# Notes on an Antibody Fv Against a DUF2007 Domain

## The starting design and how it sits

The target was a DUF2007 domain-containing protein from an Armatimonadota bacterium. The binder was an antibody Fv, with its heavy chain marked H: and its light chain L:. Residues are numbered sequentially along each chain.

Target sequence: MDMRWYILGERERQRIGQFVAVAAAYDDMTATLVRDHLLQNGIDAAFPPVFTLYWSKPTRIWVHADDEAEALRLLEELRARWVSN

Starting binder, VH then VL: VH: QVQLKESGPGLVAPSQSLSITCTVSGFSSPFYNDHWVRQPPGKGLEWLGVIDFLGETSYNSALMSRLSINRDNSKSQVFLKLNSLQTDDTAIYYCARGRSKLYSYIEYWGQGTLVTVSA VL: DIQMTQSPASLSASVGETVTITCRASENINNYLAWYQHKQGKSPQLLVYNANNLAEGVPSRFSGSGSGTQFSLKINSLQPEDFGSYYCQHYYSPPYTFGGGTKLEIK

Predicted complex (target, then binder):
């Protein structure tokens, strides 16, 4: 099955102020699932409400820079469960 | 408890610029979007614009050439500037905030500040 | 830009009645719609978000429904404190426009 989200590689993890982008998702439902995984595990996270109209341009999920390492670890766990199904 | 307070000039002459400062306190999350909304006398609410948690702005299409929204996170302040004022810019101006981890609806409103544009 | 058409513009009703206010979007907004109450002399307050979720502290006599382009706010067993104005707002894509408002007067 096609995954509709991915973990951002090191060169793709854009930083704005105290925030870092850690994942990207291709639709609102998937972005919500990824963000909620982080929230349920104690990592505050958000994605911007403004979307482009282009289906191929994903939205990014952002965390506080202090949470980057733990966020990435949790996202690896989520990816592993997603693939194994 | 979350509080938003607008501070504006009250009375402004036409053709000048309006500047309003919104000071926010009691909000614990760094993930928030801030909106400006106005209500002209006897009319409904008019959305003016938003600045998201990343600092990106979007504006009311009819006003975008005259309008800017800026933020100073170190002071917990959001700013509205509206240039080239006319008398129909008379309104109560509200700042408002919503959490970015939810969609972009508004959860907290300021008390509003009346701005009168009159010669 | 997405236009929000709200009706009726004004409404009079008696305490204890049930009223319904509607909001129509000019294009699909999924469930990205909020309802606000605005009483004279006060700031607006969130009533409903995402079309059908009550905000914290809002009485259960309020309910929201709809998706796509047609939305409703229902107030059961109208109380004196419910008089005032009601606005819908979408947040599907900027600009996040409001409906024109409904003034609810209690007889």
């Amino acid at each position: 099955m096609d995954m509709r989200w991915y973990i951002l590689g090191e060169r793709e993890r854009q930083r704005i102020g105290q925030f870092v982008a850690v994942a990207a998702a291709y639709d609102d439902m998937t972005a919500t699932l990824v963000r909620d995984h982080l929230l349920q595990n104690g990592i505050d996270a958000a994605f911007p409400p403004v979307f482009t109209l282009y289906w191929s341009k994903p939205t990014r999920i952002w965390v506080h820079a202090d949470d980057e390492a733990e966020a990435l670890r949790l996202l690896e766990e989520l990816r592993a469960r997603w693939v194994s199904n | 408890q979350v509080q938003l307070k607008e501070s504006g000039p009250g009375l402004v002459a036409p053709s000048q610029s309006l500047s309003i400062t919104c000071t926010v306190s009691g909000f614990s999350s760094p993930f928030y979007n801030d909106h400006w909304v106005r209500q002209p006398p006897g009319k409904g609410l008019e959305w003016l614009g938003v600045i998201d948690f990343l600092g990106e702005t979007s504006y009311n299409s009819a006003l975008m050439s005259r309008l800017s929204i800026n933020r100073d996170n170190s002071k917990s302040q959001v700013f509205l500037k509206l240039n080239s004022l006319q008398t129909d810019d008379t309104a109560i101006y509200y700042c408002a905030r919503g959490r970015s981890k939810l969609y972009s609806y508004i959860e907290y409103w300021g008390q509003g500040t009346l701005v009168t544009v009159s010669a | 830009d997405i236009q929000m058409t709200q009706s009726p513009a004004s409404l009079s009703a008696s305490v204890g009645e049930t009223v319904t206010i509607t909001c129509r979007a000019s294009e699909n907004i999924n469930n990205y719609l909020a309802w606000y109450q605005h009483k004279q002399g006060k700031s607006p307050q969130l009533l409903v978000y995402n079309a059908n979720n009550l905000a914290e502290g809002v009485p259960s006599r309020f309910s929201g429904s709809g998706s796509g382009t047609q939305f409703s706010l229902k107030i059961n067993s109208l109380q004196p404190e419910d008089f005032g104005s009601y606005y819908c707002q979408h947040y599907y894509s900027p600009p996040y426009t409001f409906g024109g408002g409904t003034k609810l007067e209690i007889k």

Every structure and every outcome below came from computation; nobody has yet checked any of them at the bench.

In the starting model the heavy chain did most of the work. In CDR-H1, H:Phe31 lay against target Phe19, Asp44, Ala45, Ala46, Trp62 and Val63, with H:Pro30 beside it on target Phe19 and H:Ser29 hydrogen-bonded to target Asp44. In CDR-H2, H:Phe53 reached target Phe19, Ala46, Phe47, Pro48 and Trp62, while H:Leu54 covered target Ile16 and Trp62. The light chain added a hydrogen bond from L:Tyr32, in CDR-L1, to target Asp28. The target thus offered a largely greasy, aromatic surface with a few charged residues around it.

Each trial changed one or two residues of the incumbent, the best design so far. It is worth guessing each result before reading on.

## CDR-H3 and CDR-H1 over the target surface

Trial 1 tested H:L102V in CDR-H3. This variant was predicted to be no different from the incumbent in binding, so the incumbent stayed. H:Leu102 had only grazed target Arg35, and H:Val102 made no lasting contact. Swapping one greasy side chain for a slightly smaller one probably mattered little where so little was being touched.

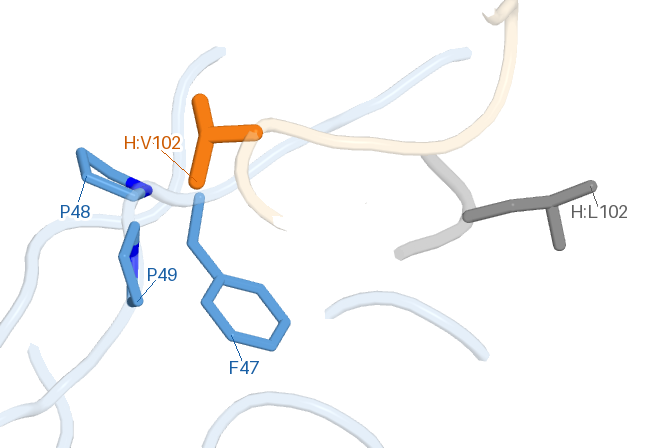
H:L102V with target Phe47, Pro48 and Pro49; the old side chain is gray, the new one orange and the target's residues blue, with the old binder laid onto the new pose. Each close-up shows one of several predicted models, with close polar atoms joined by dashes; the text goes by what most predictions agree on, which may be fewer bonds.

Trial 2 combined H:F31L in CDR-H1 with L:P94A in CDR-L3. Here the pair was predicted to lower binding by a large margin, and it was dropped. H:Phe31 had been packed among target Phe19, Trp62, Val63 and their neighbors, whereas L:Pro94 had no lasting contact. The model could not place the variant reliably, so its new contacts cannot be read. Losing the aromatic ring at H:31 may have contributed, but the trial did not separate the two mutations.

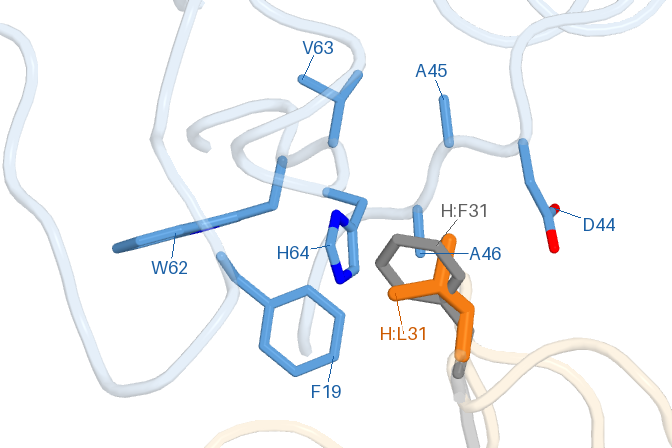
H:F31L near target Phe19, Asp44, Ala45, Ala46, Trp62, Val63 and His64.

Trial 3 modeled H:P30T, also in CDR-H1, and it appeared to leave predicted binding unaffected. The incumbent was kept. H:Pro30 had rested on target Phe19; H:Thr30 instead hydrogen-bonded to target Asp44 and His64 and lay against His64, which H:Phe31 now touched too. Meanwhile H:Ser29 lost its hydrogen bond to Asp44. The polar threonine seems to have exchanged one set of contacts for another, with no net gain.

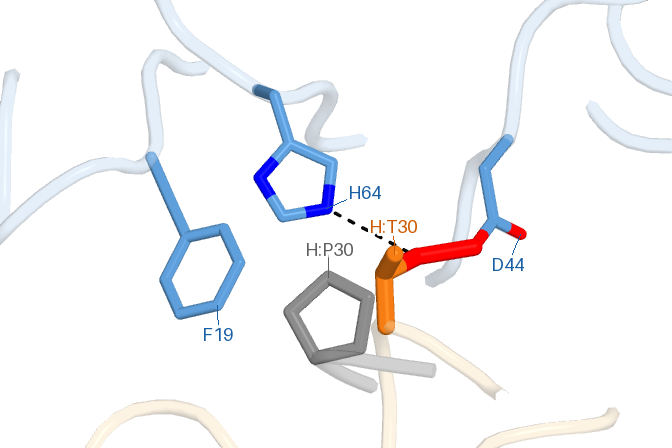
H:P30T near target Phe19, Asp44 and His64.

Trial 4 tested H:S100W in CDR-H3. This variant was predicted to be a weaker binder than the incumbent, which remained in place. H:Ser100 had brushed target Ala46 and Phe47. H:Trp100 packed against target Arg35, Ala46 and Phe47, and its side chain hydrogen-bonded to the backbone of Phe47. On paper that is a richer set of contacts, so the contacts do not explain the loss. They are a reminder that touching more does not guarantee a better predicted result.

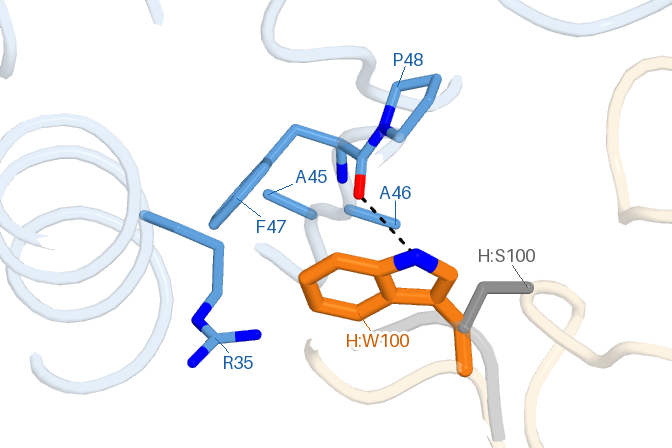
H:S100W near target Arg35, Ala45, Ala46, Phe47 and Pro48.

## CDR-L3 and the edge of CDR-H1

Trial 5 tested L:Y96R in CDR-L3. Here the mutation was predicted to keep binding steady, and the incumbent was retained. L:Tyr96 had lightly met target Pro49; L:Arg96 packed on target Phe51 as the binder settled into a somewhat different position. H:Asn33 and H:Asp52 then reached target Pro49, and H:Val50 reached Phe51. Why these additions brought no predicted benefit is not clear from the contacts.

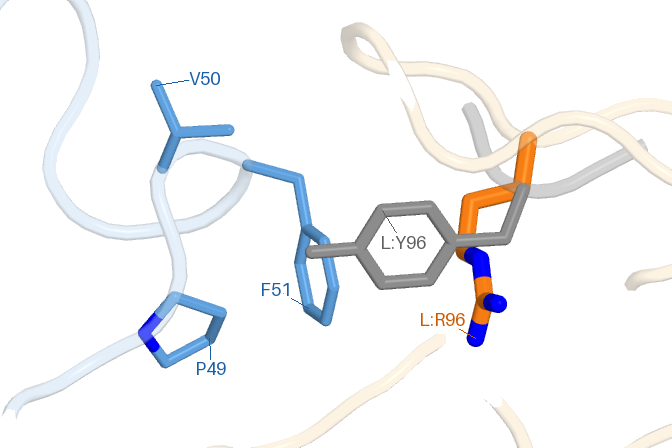
L:Y96R near target Pro49, Val50 and Phe51.

Trial 6 modeled H:P30A in CDR-H1, and it appeared to leave predicted binding unchanged, so nothing was carried forward. Both H:Pro30 and H:Ala30 packed on target Phe19. A small nonpolar side chain was apparently enough to preserve that contact. With H:P30T from trial 3, this made position 30 look tolerant.

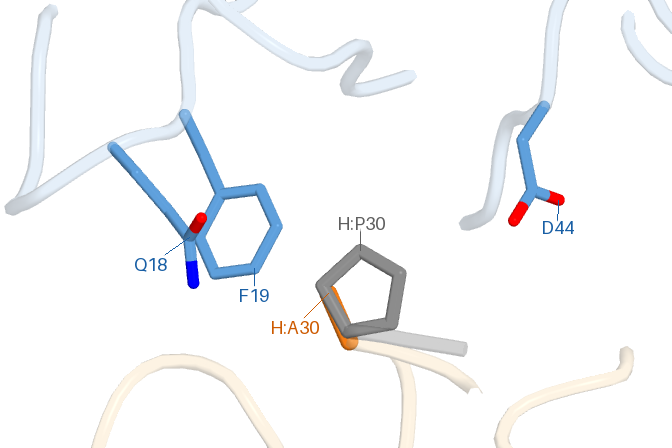
H:P30A near target Gln18, Phe19 and Asp44.

## CDR-H2 and the middle of CDR-H3

Trial 7 tested H:F53L in CDR-H2, alone. This variant was predicted to be a far weaker binder than the incumbent, and it was set aside. H:Phe53 had sat among target Phe19, Ala46, Phe47, Pro48 and Trp62, but the model gave no trustworthy placement for H:Leu53. Leucine is also greasy, so greasiness alone was evidently not sufficient; the likely loss was the flat aromatic ring on a largely aromatic surface.

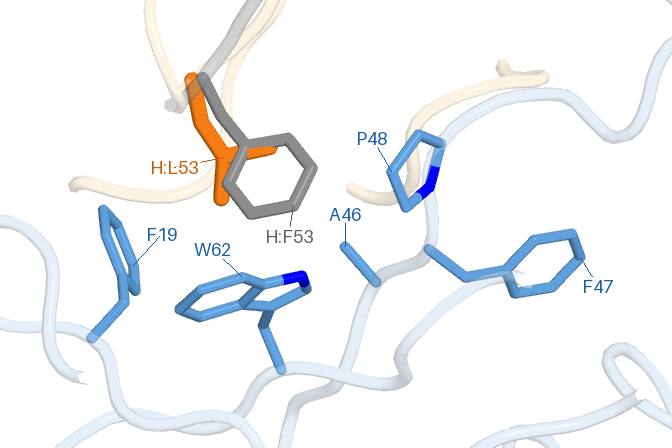
H:F53L near target Phe19, Ala46, Phe47, Pro48 and Trp62.

Trial 8 returned to CDR-H3 with H:S100Q. Here the mutation was predicted to hold binding level, and the incumbent stood. Where H:Ser100 had just grazed target Ala46 and Phe47, H:Gln100 packed on Ala46 and its side chain hydrogen-bonded to the backbone of Phe47. H:Tyr103 also came to rest on target Pro49. The polar glutamine could evidently be accommodated, though its extra contacts earned no predicted advantage.

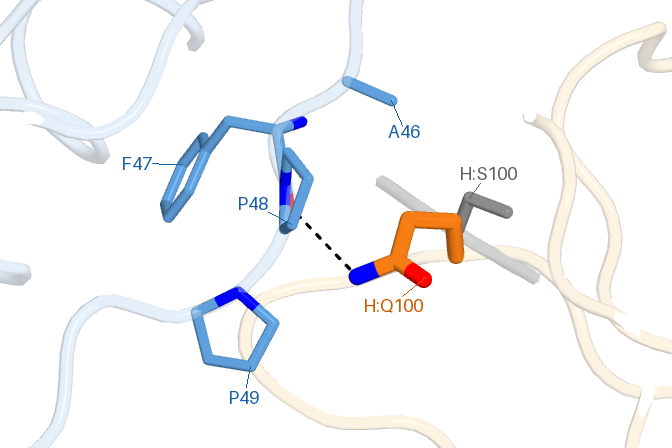
H:S100Q near target Ala46, Phe47, Pro48 and Pro49.

## CDR-L3 and the center of CDR-H1

Trial 9 modeled L:P94G in CDR-L3, and it appeared to enhance predicted binding. L:P94G was carried forward in the new incumbent. L:Pro94 had made no lasting contact, and L:Gly94 only skimmed target Phe51. The larger changes were elsewhere: H:Asn33 and H:Asp52 now packed on target Pro49, and H:Val50 on Phe51. Having no side chain, glycine may have let the two surfaces come together more closely. Trial 5 had gained the same three heavy-chain contacts without benefit, so they cannot be the whole story.

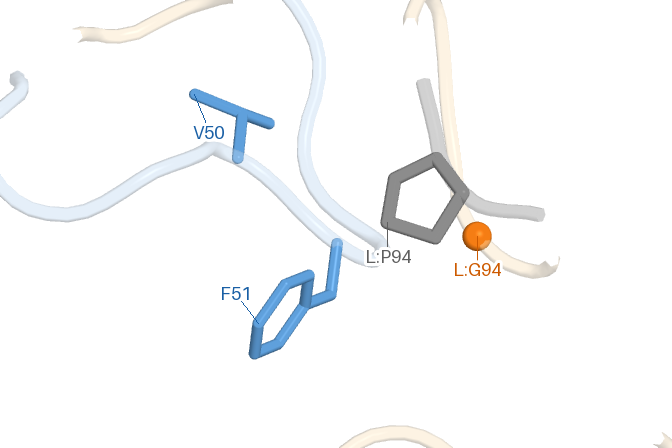
L:P94G near target Val50 and Phe51.

Trial 10 tested H:F31R in CDR-H1. This variant was predicted to be a much weaker binder than the incumbent, which was kept. H:Phe31 still packed against target Phe19, Asp44, Ala45, Ala46, Trp62 and Val63, but H:Arg31 had no reliable modeled position. Arginine replaces an aromatic ring with a charged, flexible chain, probably a poor match for the greasy part of this site, even with acidic Asp44 nearby.

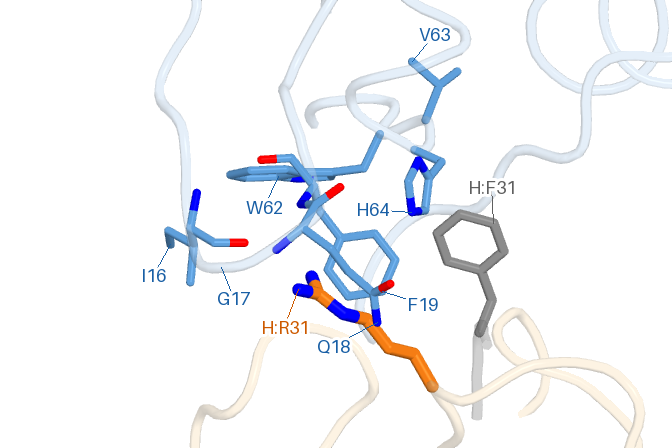
H:F31R near target Ile16, Gly17, Gln18, Phe19, Trp62, Val63 and His64, with the variant laid onto the earlier design's pose.

## CDR-H2 against target Phe19 and Trp62

Trial 11 combined H:F53I in CDR-H2 with L:S93D in CDR-L3. Here the pair was predicted to lower binding severely, and neither mutation was kept. H:Phe53 had its usual aromatic surroundings, while L:Ser93 only skimmed target Val50 and Phe51. No dependable pose emerged for the variant. Losing the ring at H:53 is a plausible cause, in line with trial 7, but the added negative charge at L:93 was not tested separately.

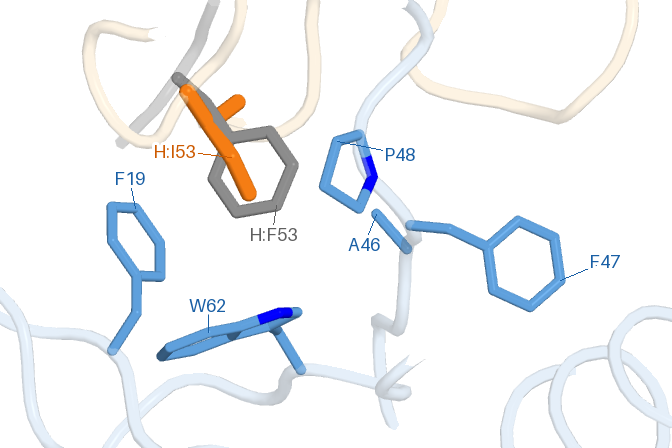
H:F53I near target Phe19, Ala46, Phe47, Pro48 and Trp62.

Trial 12 modeled H:N33A + H:F53L, and the pair appeared to impair predicted binding badly. The incumbent remained. H:Asn33, in CDR-H1, had packed on target Pro49, and H:Phe53 had filled its place by Phe19 and Trp62. Again the variant's contacts could not be read. H:F53L alone had been just as damaging in an earlier background, so this trial says little about H:N33A.

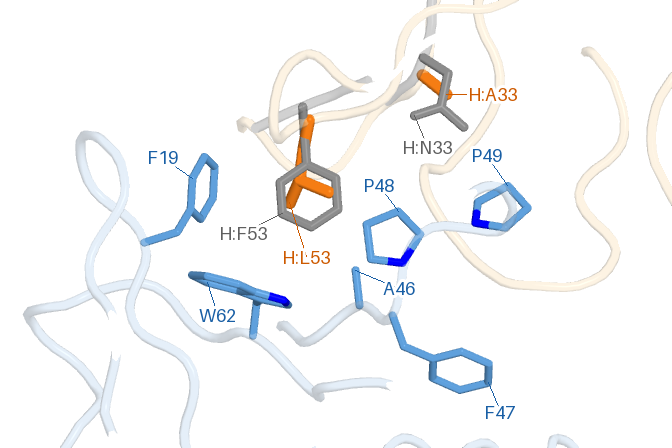
H:F53L and H:N33A near target Phe19, Ala46, Phe47, Pro48, Pro49 and Trp62.

Trial 13 tested H:F53Y + H:L102F. This variant was predicted to be a far weaker binder than the incumbent, and it was discarded. In the incumbent, H:Leu102 had become well engaged, packing on target Asp28, Phe47, Val50 and Thr59, with a backbone-to-backbone hydrogen bond to Val50. Neither new side chain was placed with confidence. Tyrosine keeps the ring but adds a polar hydroxyl, and phenylalanine is bulkier than leucine; either could have hurt, and the trial cannot say which.

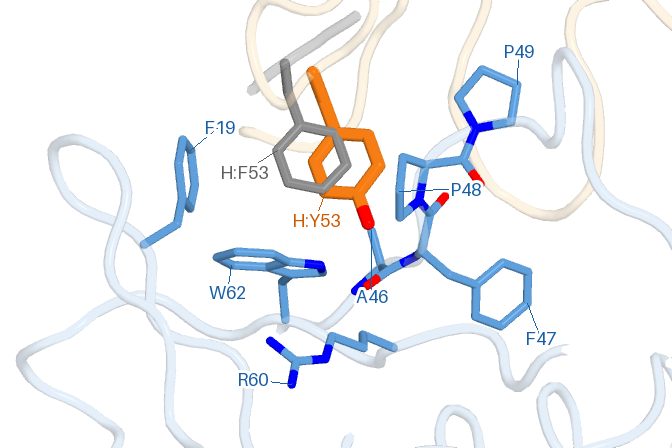
H:F53Y near target Phe19, Ala46, Phe47, Pro48, Pro49, Arg60 and Trp62, with the variant laid onto the earlier design's pose.

## CDR-L3 beside target Phe51

Trial 14 tested L:G94Q. Here the mutation was predicted to lower binding, so L:Gly94 stayed. L:Gln94 lost even the faint touch on target Phe51, and the heavy-chain contacts from H:Asn33 and H:Asp52 to Pro49 and from H:Val50 to Phe51 disappeared as well. The larger side chain probably kept the surfaces from meeting as closely.

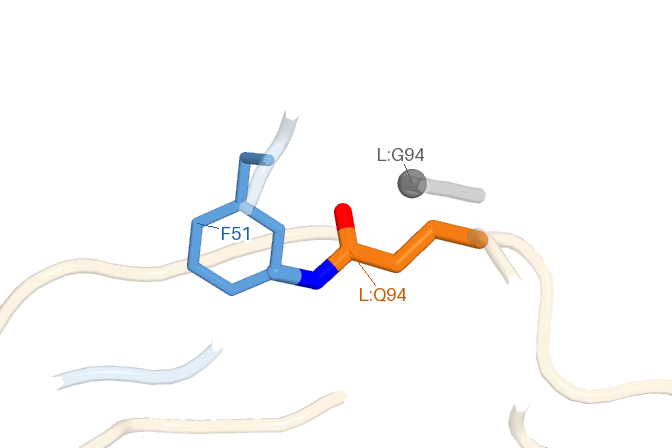
L:G94Q near target Phe51.

Trial 15 modeled L:S93I, and it appeared to enhance predicted binding. The mutation joined L:P94G in the new incumbent. L:Ser93 had skimmed target Val50 and Phe51; L:Ile93 packed on both and on Leu53. A larger, nonpolar side chain likely suited this greasy patch better than a small polar one.

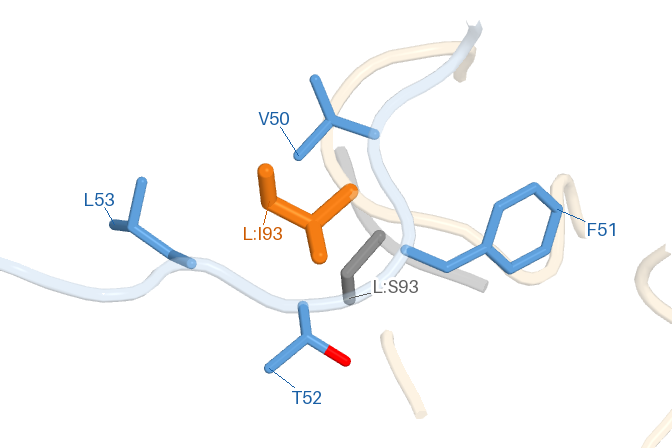
L:S93I near target Val50, Phe51, Thr52 and Leu53.

## CDR-H2 and CDR-H3 around target Phe51 and Arg35

Trial 16 combined H:S58Y in CDR-H2 with H:K101D in CDR-H3. This variant was predicted to be a stronger binder than the incumbent, and both mutations were carried forward. H:Tyr58 packed on target Phe51, as H:Ser58 had. H:Lys101 had hovered near target Arg35 and Phe47, whereas H:Asp101 formed a salt bridge with Arg35. H:Arg99 also hydrogen-bonded to the backbone of Ala45, and L:Gly94 gained a backbone-to-backbone hydrogen bond with Phe51. Replacing like charges with opposite ones probably helped, but the share owed to each mutation is unknown.

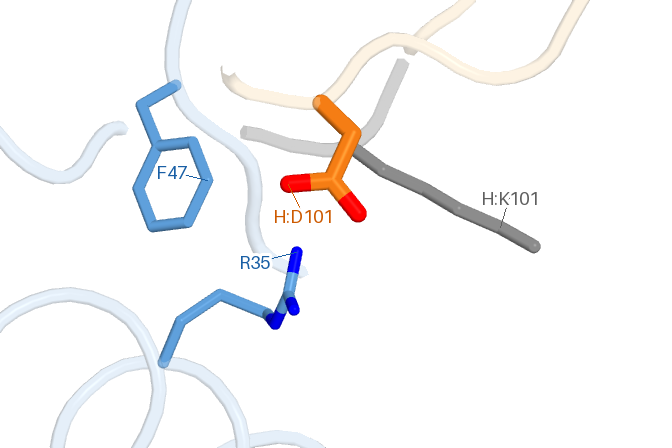
H:K101D near target Arg35 and Phe47.

## The best design and what this target wants

The overall best design was the one from trial 16, carrying L:P94G, L:S93I, H:S58Y and H:K101D. It was predicted to bind far better than the start.

Best binder, VH then VL: VH: QVQLKESGPGLVAPSQSLSITCTVSGFSSPFYNDHWVRQPPGKGLEWLGVIDFLGETYYNSALMSRLSINRDNSKSQVFLKLNSLQTDDTAIYYCARGRSDLYSYIEYWGQGTLVTVSA VL: DIQMTQSPASLSASVGETVTITCRASENINNYLAWYQHKQGKSPQLLVYNANNLAEGVPSRFSGSGSGTQFSLKINSLQPEDFGSYYCQHYYIGPYTFGGGTKLEIK

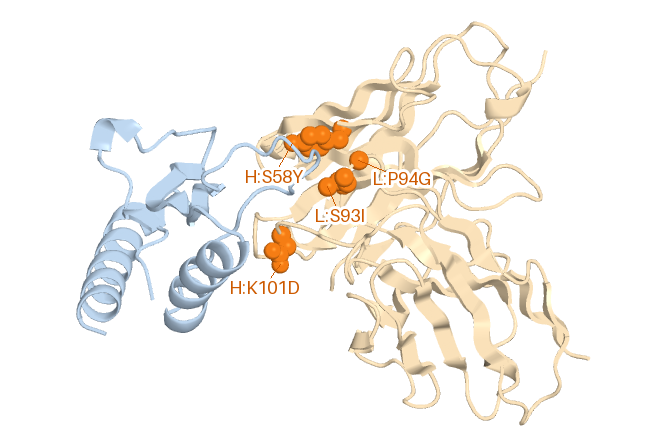
The whole final complex, with the target pale blue, the binder pale orange and the side chains that differ from the start as orange spheres.

The predictions favor keeping phenylalanine at H:31 and H:53, the aromatic anchors over target Phe19 and Trp62. At H:53, leucine alone was heavily penalized; isoleucine and tyrosine also failed, though only alongside other mutations. At H:31, arginine alone was heavily penalized, and leucine failed in a pair. H:30 looked forgiving. At H:100, glutamine was tolerated but tryptophan was not.

Beside target Val50, Phe51 and Leu53, the predictions favor a nonpolar side chain at L:93 and glycine at L:94, where glutamine was worse. Opposite target Arg35, an acidic residue at H:101 looks sensible, and tyrosine at H:58 is compatible with Phe51, although those two were tested only together. The broader lesson the predictions favor is to protect the aromatic anchors, match charge at the rim, and not to assume that an added contact will improve predicted binding.